Student: The target is the HTH-type transcriptional regulator SarZ from Lysinibacillus.

Target sequence: MTNIMNSFGFLSFKLGEALEENLEKYISEKYQMKSREVGIMIAVKEKKLSQIQIGQILKLDKNSVRFFIDGLEERNYVYREKNPENRRENLICLTEQGGNLAEELLKTLSISENEVLNVLSLEEKELLKSILKKVYENRQ

Starting minibinder: EMTAEEVFEFFLQWGRLDAAAEKMSKEEFEEVMRLGHEAMKNWSPDHPALIEAAEILRKYKNQ

The two are predicted to dock like this:
Amino acid sequence: MTNIMNSFGFLSFKLGEALEENLEKYISEKYQMKSREVGIMIAVKEKKLSQIQIGQILKLDKNSVRFFIDGLEERNYVYREKNPENRRENLICLTEQGGNLAEELLKTLSISENEVLNVLSLEEKELLKSILKKVYENRQ
Amino acid sequence: EMTAEEVFEFFLQWGRLDAAAEKMSKEEFEEVMRLGHEAMKNWSPDHPALIEAAEILRKYKNQ
Repeated sequence: MTNIMNSFGFLSFKLGEALEENLEKYISEKYQMKSREVGIMIAVKEKKLSQIQIGQILKLDKNSVRFFIDGLEERNYVYREKNPENRRENLICLTEQGGNLAEELLKTLSISENEVLNVLSLEEKELLKSILKKVYENRQ
Repeated sequence: EMTAEEVFEFFLQWGRLDAAAEKMSKEEFEEVMRLGHEAMKNWSPDHPALIEAAEILRKYKNQ
């Protein structure tokens, strides 16, 4: 037991699991959304992305990405436009309604994450985020 | 036996739908997508559309 509690992999997985479970409580009741849809909305808020890029970021296969994108499009949160640099692919973009929702989802995400991390000081939270970003960016 | 919600998560949240889609007829795949979207509109773990989508998906869990 103590050996696995020293594993970064195990600890990171358990943290991710807790964050996702808590987020799901907020978004399911209030927004009728799953965590993957929130991830898509937030990812495309920063820039337009192809479905392939979304799958790479979220580690989802092609049909799973299409499932979530089609659902978001049906609810008028996203739309598809031709990629001007590759007309055989579409970029996923937020509608005005989707942009407003994405702003609200960012606030909800922050609240949900702070509940899970409430044992940490503000300084500890910022350090943790910085360290995780450093590792992630080095592996790009 | 997995619940309908667990089946849905196995395929969609864990990104295993491509493998199942290779084995499904076009009609089954379209039905799963339609039922999944219906369940997402008013999500609950016992939503009738979710249960039906999971029935279809279960056939492909180990393929």

All structures and binding outcomes here are computer predictions, not measurements.

Does p.Leu17Phe weaken or strengthen the binder's association with SarZ?

Tutor: It is predicted to strengthen it greatly, and this variant becomes the parent sequence. Position 17, in binder helix 2, keeps its backbone hydrogen bond to target Asp61 and its contact with Asn63. The larger ring also reaches target Ser64, so it may fill this surface better. Binder Glu5 and Glu9 gain salt bridges to target Lys34 and Arg36, respectively.

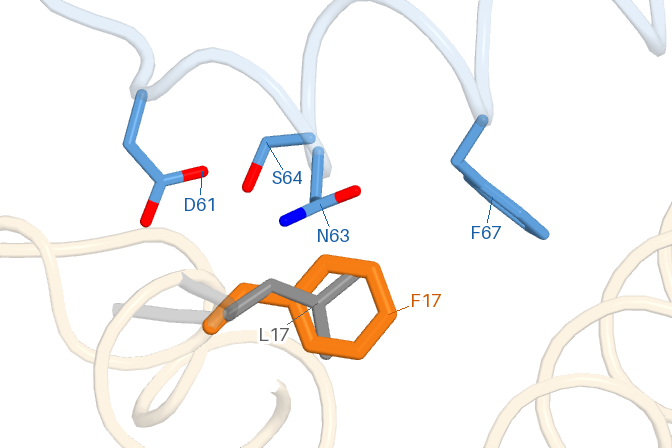
The p.Leu17Phe swap, with the old side chain gray, the new one orange, and target Asp61, Asn63, Ser64 and Phe67 blue. Dashes in these pictures mark polar contacts in a single prediction; a bond that most other predictions lack is treated as absent in the text.

Student: Would p.Gln13Tyr, p.His37Gln and p.Lys41Arg together strengthen the grip?

Tutor: No, the predicted grip weakens, so the parent sequence stays. Tyr13, in a binder loop, gains contact with target Arg36 and Phe68. In helix 3, Gln37 holds target Phe67 but loses Asp70, while Arg41 preserves the salt bridge to target Glu74. No single swap can be blamed from this variant.

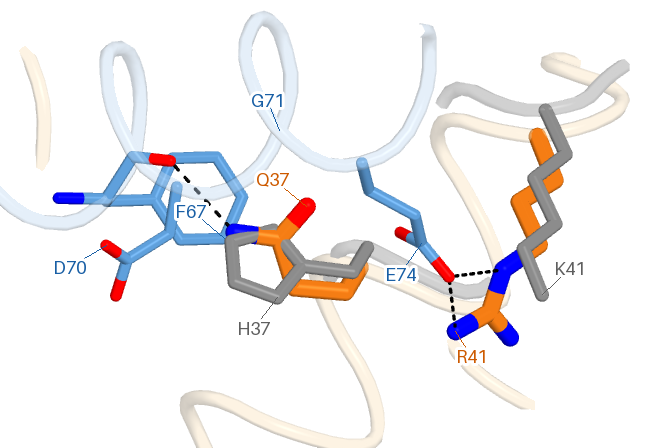
The p.His37Gln and p.Lys41Arg swaps beside target Phe67, Asp70, Gly71 and Glu74.

Student: Is the variant with p.Glu5Trp, p.Glu9Tyr and p.Met40Tyr a poorer binder than the parent sequence?

Tutor: Yes, it is predicted to be far poorer. Both helix 1 glutamates give up salt bridges, and the replacement rings rest against target Lys34. In helix 3, Tyr40 hydrogen-bonds to target Glu37 but abandons methionine's contacts with Lys34, Phe67 and Phe68. Lost charge pairing and lost hydrophobic packing could both contribute.

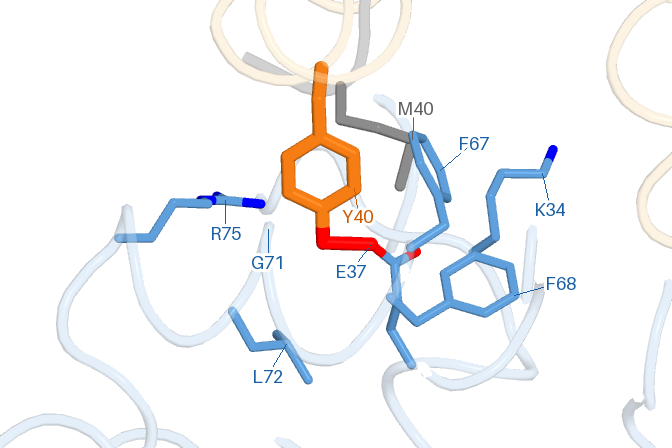
The p.Met40Tyr swap among target Lys34, Glu37, Phe67, Phe68, Gly71 and Arg75.

Student: Does p.His37Gln alone undermine what the parent sequence does well?

Tutor: Yes, it badly undermines predicted binding. Glutamine retains the hydrogen bond to the backbone of target Phe67, but no longer lies against Asp70 as the histidine ring does. The salt bridge from binder Glu5 to target Lys34 also disappears, so the cost may extend beyond position 37.

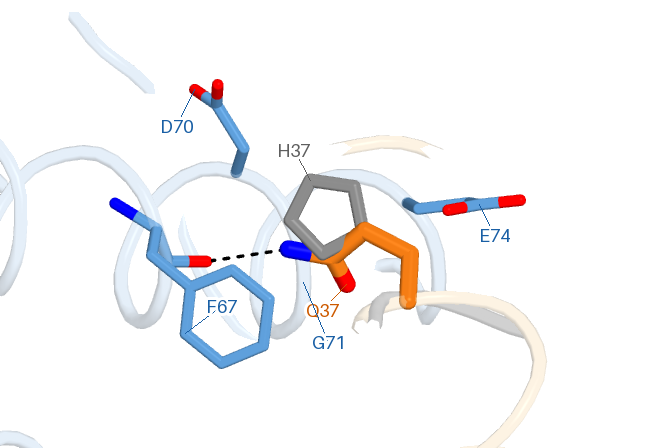
The p.His37Gln swap beside target Phe67, Asp70, Gly71 and Glu74.

Student: In which direction do p.Glu9Leu, p.Trp14Phe and p.Phe17Leu shift affinity?

Tutor: Downward; predicted affinity drops sharply. Binder Leu9 cannot form the salt bridge to target Arg36, and Leu17 no longer reaches target Ser64. Loop position 14 has no stable contact with either ring. Undoing the earlier gain at position 17 probably explains part of the drop.

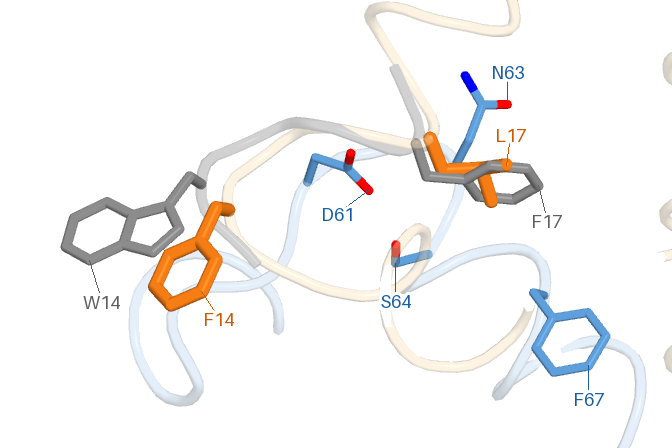
The p.Phe17Leu and p.Trp14Phe swaps with target Asp61, Asn63, Ser64 and Phe67.

Student: Imagine the parent sequence with only p.Val7Ile, p.Phe17Leu and p.Glu30Ala changed. How would its affinity compare?

Tutor: Its computed affinity is much lower. Binder positions 7 and 30, in helices 1 and 3, make no lasting target contact before or after, while Leu17 again loses target Ser64. Suspicion falls on the missing phenylalanine, although the other swaps could act through the binder's fold.

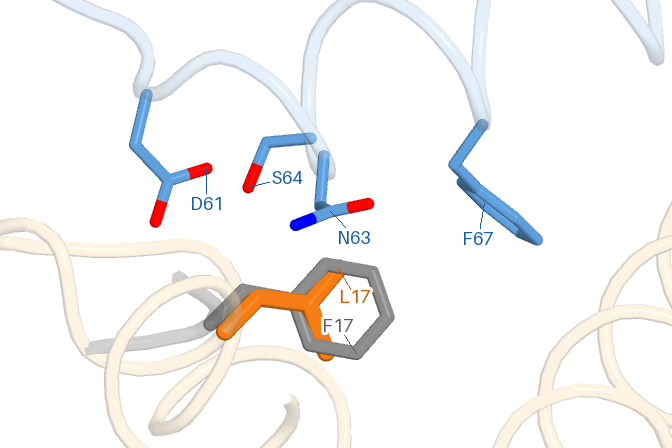
The p.Phe17Leu swap near target Asp61, Asn63, Ser64 and Phe67.

Student: Does p.Met40Asn weaken or strengthen the association?

Tutor: It weakens the predicted association. Binder Met40 lies against target Lys34, Glu37, Phe67 and Phe68, whereas asparagine only grazes Phe67. A short polar side chain seems a poor substitute for a flexible, greasy one beside those rings.

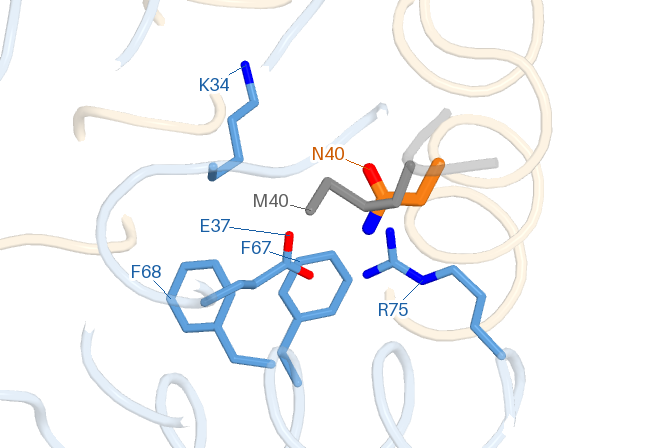
The p.Met40Asn swap among target Lys34, Glu37, Phe67 and Phe68.

Student: Would p.Gly36Pro tighten the binder's grip?

Tutor: No, the modelled grip becomes much weaker. Proline makes fuller contact with target Phe67 than glycine does, but binder His37 loses target Asp70, and binder Met40 loses target Lys34 and Glu37. Proline lacks the backbone hydrogen that helices use for bonding, so it may distort helix 3 and displace these neighbours.

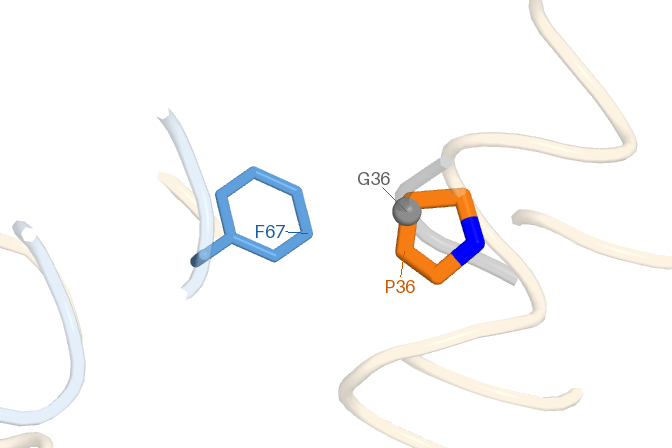
The p.Gly36Pro swap next to target Phe67.

Student: Is the variant with p.Arg16Lys, p.His37Gln and p.Lys41Arg a poorer binder?

Tutor: No, it is predicted to be a better binder, and all three swaps join Phe17 in the parent sequence. In helix 2, Lys16 makes a backbone hydrogen bond to target Asp61, which arginine only brushes. Binder Trp14 now settles against target Lys59, Leu60 and Asp61. Binder Gln37 still loses target Asp70, and Arg41 keeps the bridge to target Glu74.

A swap that hurts alone can thus belong to a favourable combination, though neither companion is isolated as the cause. Binder Phe17 also loses target Ser64, so that contact appears dispensable.

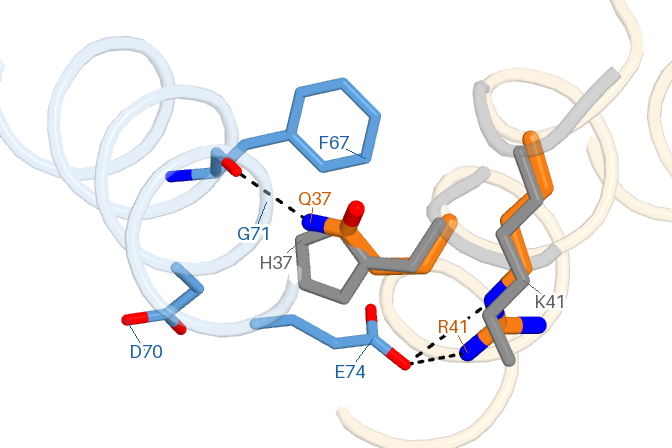
The p.His37Gln and p.Lys41Arg swaps with target Phe67, Asp70, Gly71 and Glu74.

Student: Does p.Gln13Tyr undermine this new parent sequence?

Tutor: Yes, predicted binding suffers greatly. The loop glutamine only skims target Asp61, whereas tyrosine lies against Arg36 and Phe68. However, binder Leu12 loses those same partners, and binder Glu9 loses its bridge to Arg36. The ring appears to displace contacts that its neighbours already supply.

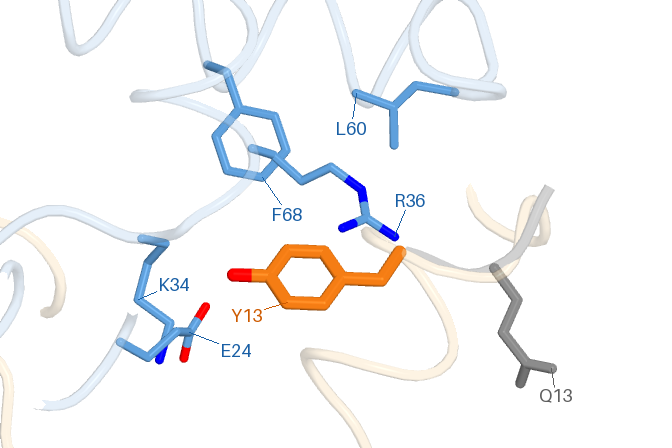
The p.Gln13Tyr swap near target Arg36, Leu60 and Phe68, with the old binder laid onto the new pose.

Student: Which way do p.Leu12Gln, p.Gly15Lys and p.Asp18Lys move affinity?

Tutor: Steeply downward, by prediction. The variant has no reliable placement, so only the old contacts offer clues. Binder Leu12, in helix 1, touches target Arg36 and Phe68, and loop Gly15 makes a backbone hydrogen bond to target Asp61. Asp18, in helix 2, hydrogen-bonds to target Asp61, Lys62 and Asn63. Disturbing any of these could be costly.

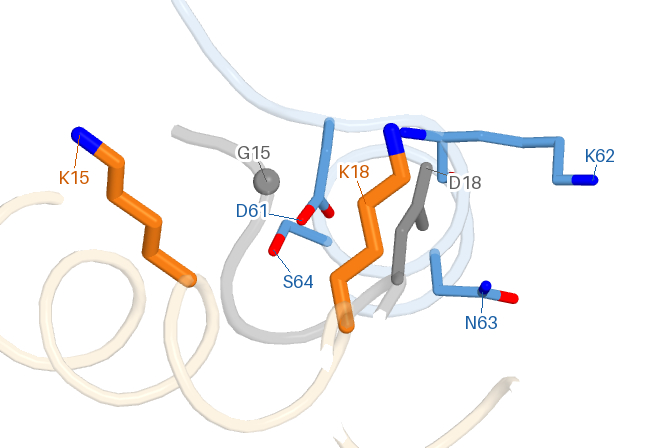
The p.Asp18Lys and p.Gly15Lys swaps near target Asp61, Lys62, Asn63 and Ser64, with the variant laid onto the earlier pose.

Student: Suppose the only difference is p.Phe29Leu. How does affinity compare?

Tutor: Expected affinity is lower than that of the parent sequence. Phe29, in binder helix 3, rests on target Asn63, while leucine makes only glancing contact with Asn63 and Arg66. The flat ring probably covers the asparagine better.

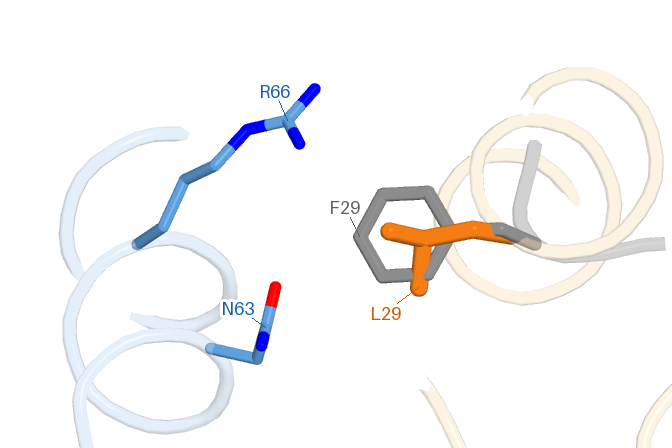
The p.Phe29Leu swap beside target Asn63 and Arg66.

Student: Do p.Phe8Ile, p.Trp14Tyr and p.Asn42His weaken or strengthen the association?

Tutor: They are predicted to weaken it greatly. In helix 1, Ile8 loses phenylalanine's contact with target Phe67. In the binder's loops, Tyr14 keeps tryptophan's partners, and His42 loses a faint touch on target Gln32. The missing ring at position 8 is a plausible cause, but it is not isolated, and binder Lys16 also loses its bond to target Asp61.

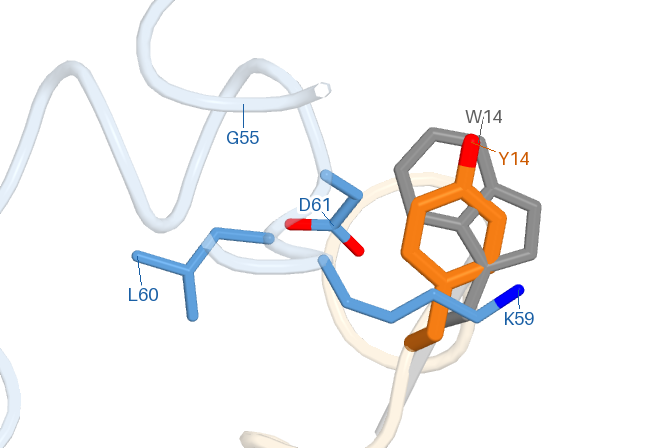
The p.Trp14Tyr swap beside target Gly55, Lys59, Leu60 and Asp61.

Student: Would p.Phe8Asp, p.Lys16Arg and p.Phe29Pro strengthen the grip?

Tutor: No, the predicted grip is far weaker, with no dependable bound arrangement. The binder loses the rings that meet target Phe67 and Asn63, and position 16 reverts to arginine. A charge beside a hydrophobic patch and a proline in helix 3 are both plausible liabilities.

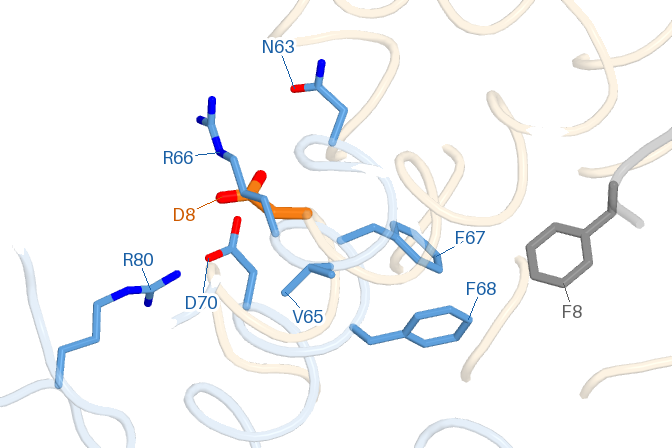
The p.Phe8Asp swap near target Arg66, Phe67 and Phe68, with the variant laid onto the earlier pose.

Student: Is the p.Phe29Trp variant a poorer binder than the parent sequence?

Tutor: Yes, far poorer in the prediction, and its position on the target is too uncertain to assign contacts. Tryptophan may be too bulky for phenylalanine's place against target Asn63. Since leucine also falls short, size and shape both seem to matter.

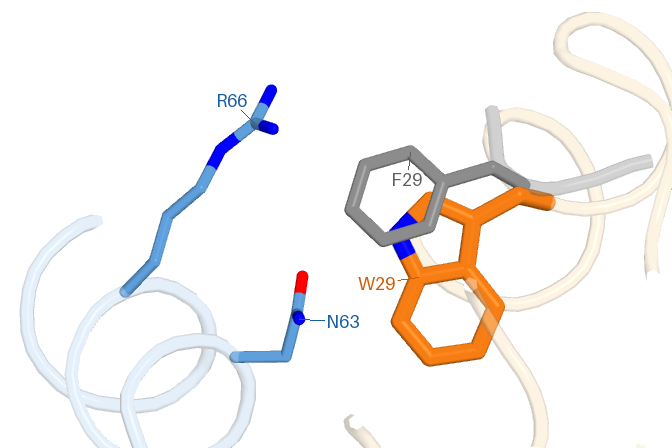
The p.Phe29Trp swap with target Asn63 and Arg66.

Student: Does p.Asp18Ala undermine what the parent sequence achieves?

Tutor: Yes, it severely undermines predicted binding, and no trustworthy complex emerges. Binder Asp18 hydrogen-bonds to the backbone of target Lys62 and Asn63, and to the Asn63 side chain. Alanine's methyl group cannot do this. Those bonds apparently outweigh any repulsion from nearby target Asp61.

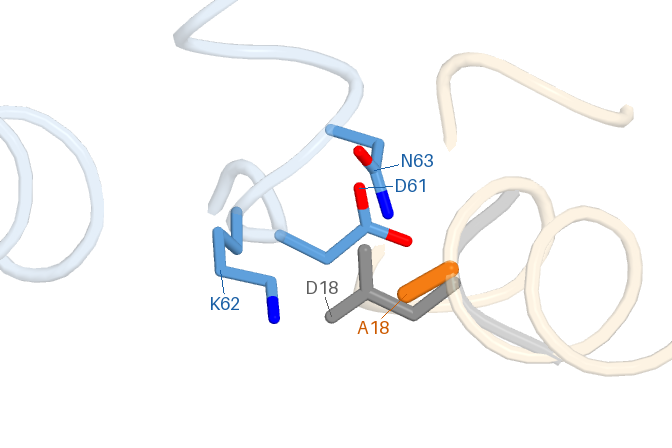
The p.Asp18Ala swap near target Asp61, Lys62 and Asn63, with the variant laid onto the earlier pose.

Student: In which direction does p.Gln37Arg shift affinity?

Tutor: Downward; computed affinity falls a long way. Arginine touches target Phe67, Asp70 and Gly71 and forms a salt bridge with Glu74, but loses the hydrogen bond to the Phe67 backbone. Histidine and glutamine both make that bond, which may matter more than the added contacts, especially as binder Arg41 already pairs with Glu74.

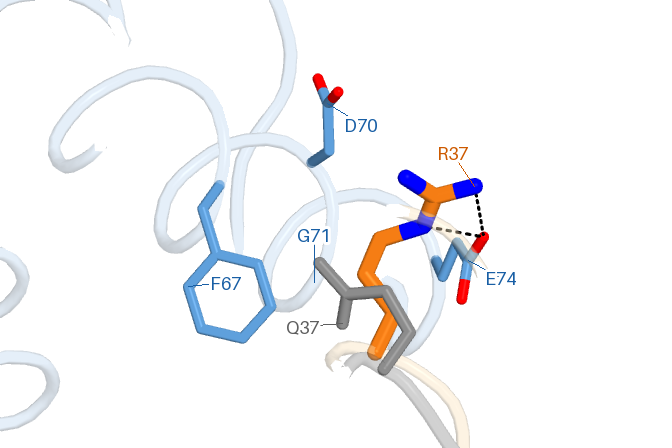
The p.Gln37Arg swap beside target Phe67, Asp70, Gly71 and Glu74.

Student: Imagine a variant differing only by p.Gly15Tyr. How would its affinity compare?

Tutor: Its predicted affinity is much lower, and it cannot be placed with confidence. Binder Gly15 makes a backbone hydrogen bond to target Asp61. Glycine's small size and flexibility probably let the loop approach closely, where a tyrosine would crowd it.

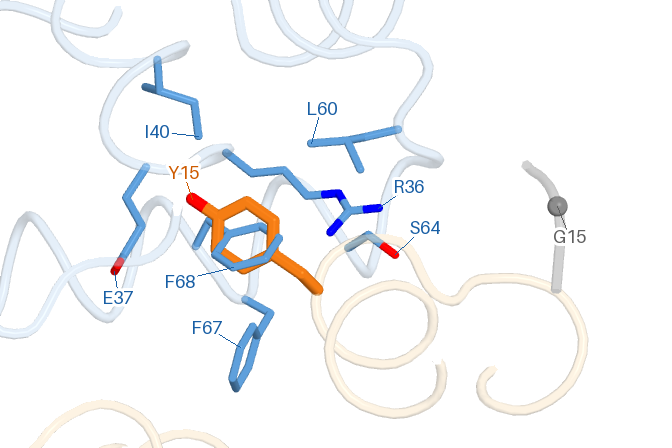
The p.Gly15Tyr swap near target Arg36, Leu60, Ser64 and Phe68, with the variant laid onto the earlier pose.

Student: Which design is best overall?

Tutor: The one carrying p.Arg16Lys, p.Leu17Phe, p.His37Gln and p.Lys41Arg. It is predicted to bind far better than the starting design, with a confidently modelled interface.

Final sequence: EMTAEEVFEFFLQWGKFDAAAEKMSKEEFEEVMRLGQEAMRNWSPDHPALIEAAEILRKYKNQ

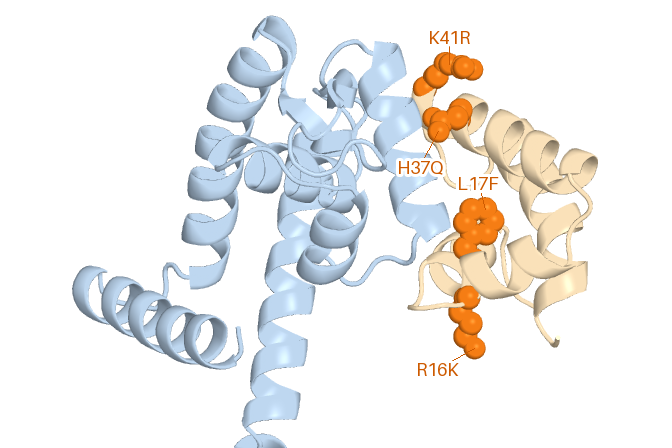
The whole final complex, with the target pale blue, the binder pale orange, and side chains that differ from the start as orange spheres.

Student: What does this target want from a binder?

Tutor: Along target Lys59 to Asn63, the predictions favour a close backbone fit from binder residues 15 to 18, with a tiny Gly15 and a hydrogen-bonding Asp18. Binder Trp14, Phe17 and Phe29 cover this stretch with rings, and phenylalanine is the preferred choice among those tried at 17 and 29.

Around target Phe67 and Phe68, they favour hydrophobic side chains, supplied by binder Phe8, Leu12, Met33 and Met40. Binder position 37 does best with a hydrogen bond to the Phe67 backbone, from histidine or, when accompanied by Lys16 and Arg41, glutamine. Binder Glu9 and Arg41 offer opposite charges to target Arg36 and Glu74.

The predictions disfavour proline in helix 3, tyrosine at loop positions 13 and 15, a short polar residue at 40, and removal of Asp18. They also argue against gaining new contacts at the expense of those already holding the interface together.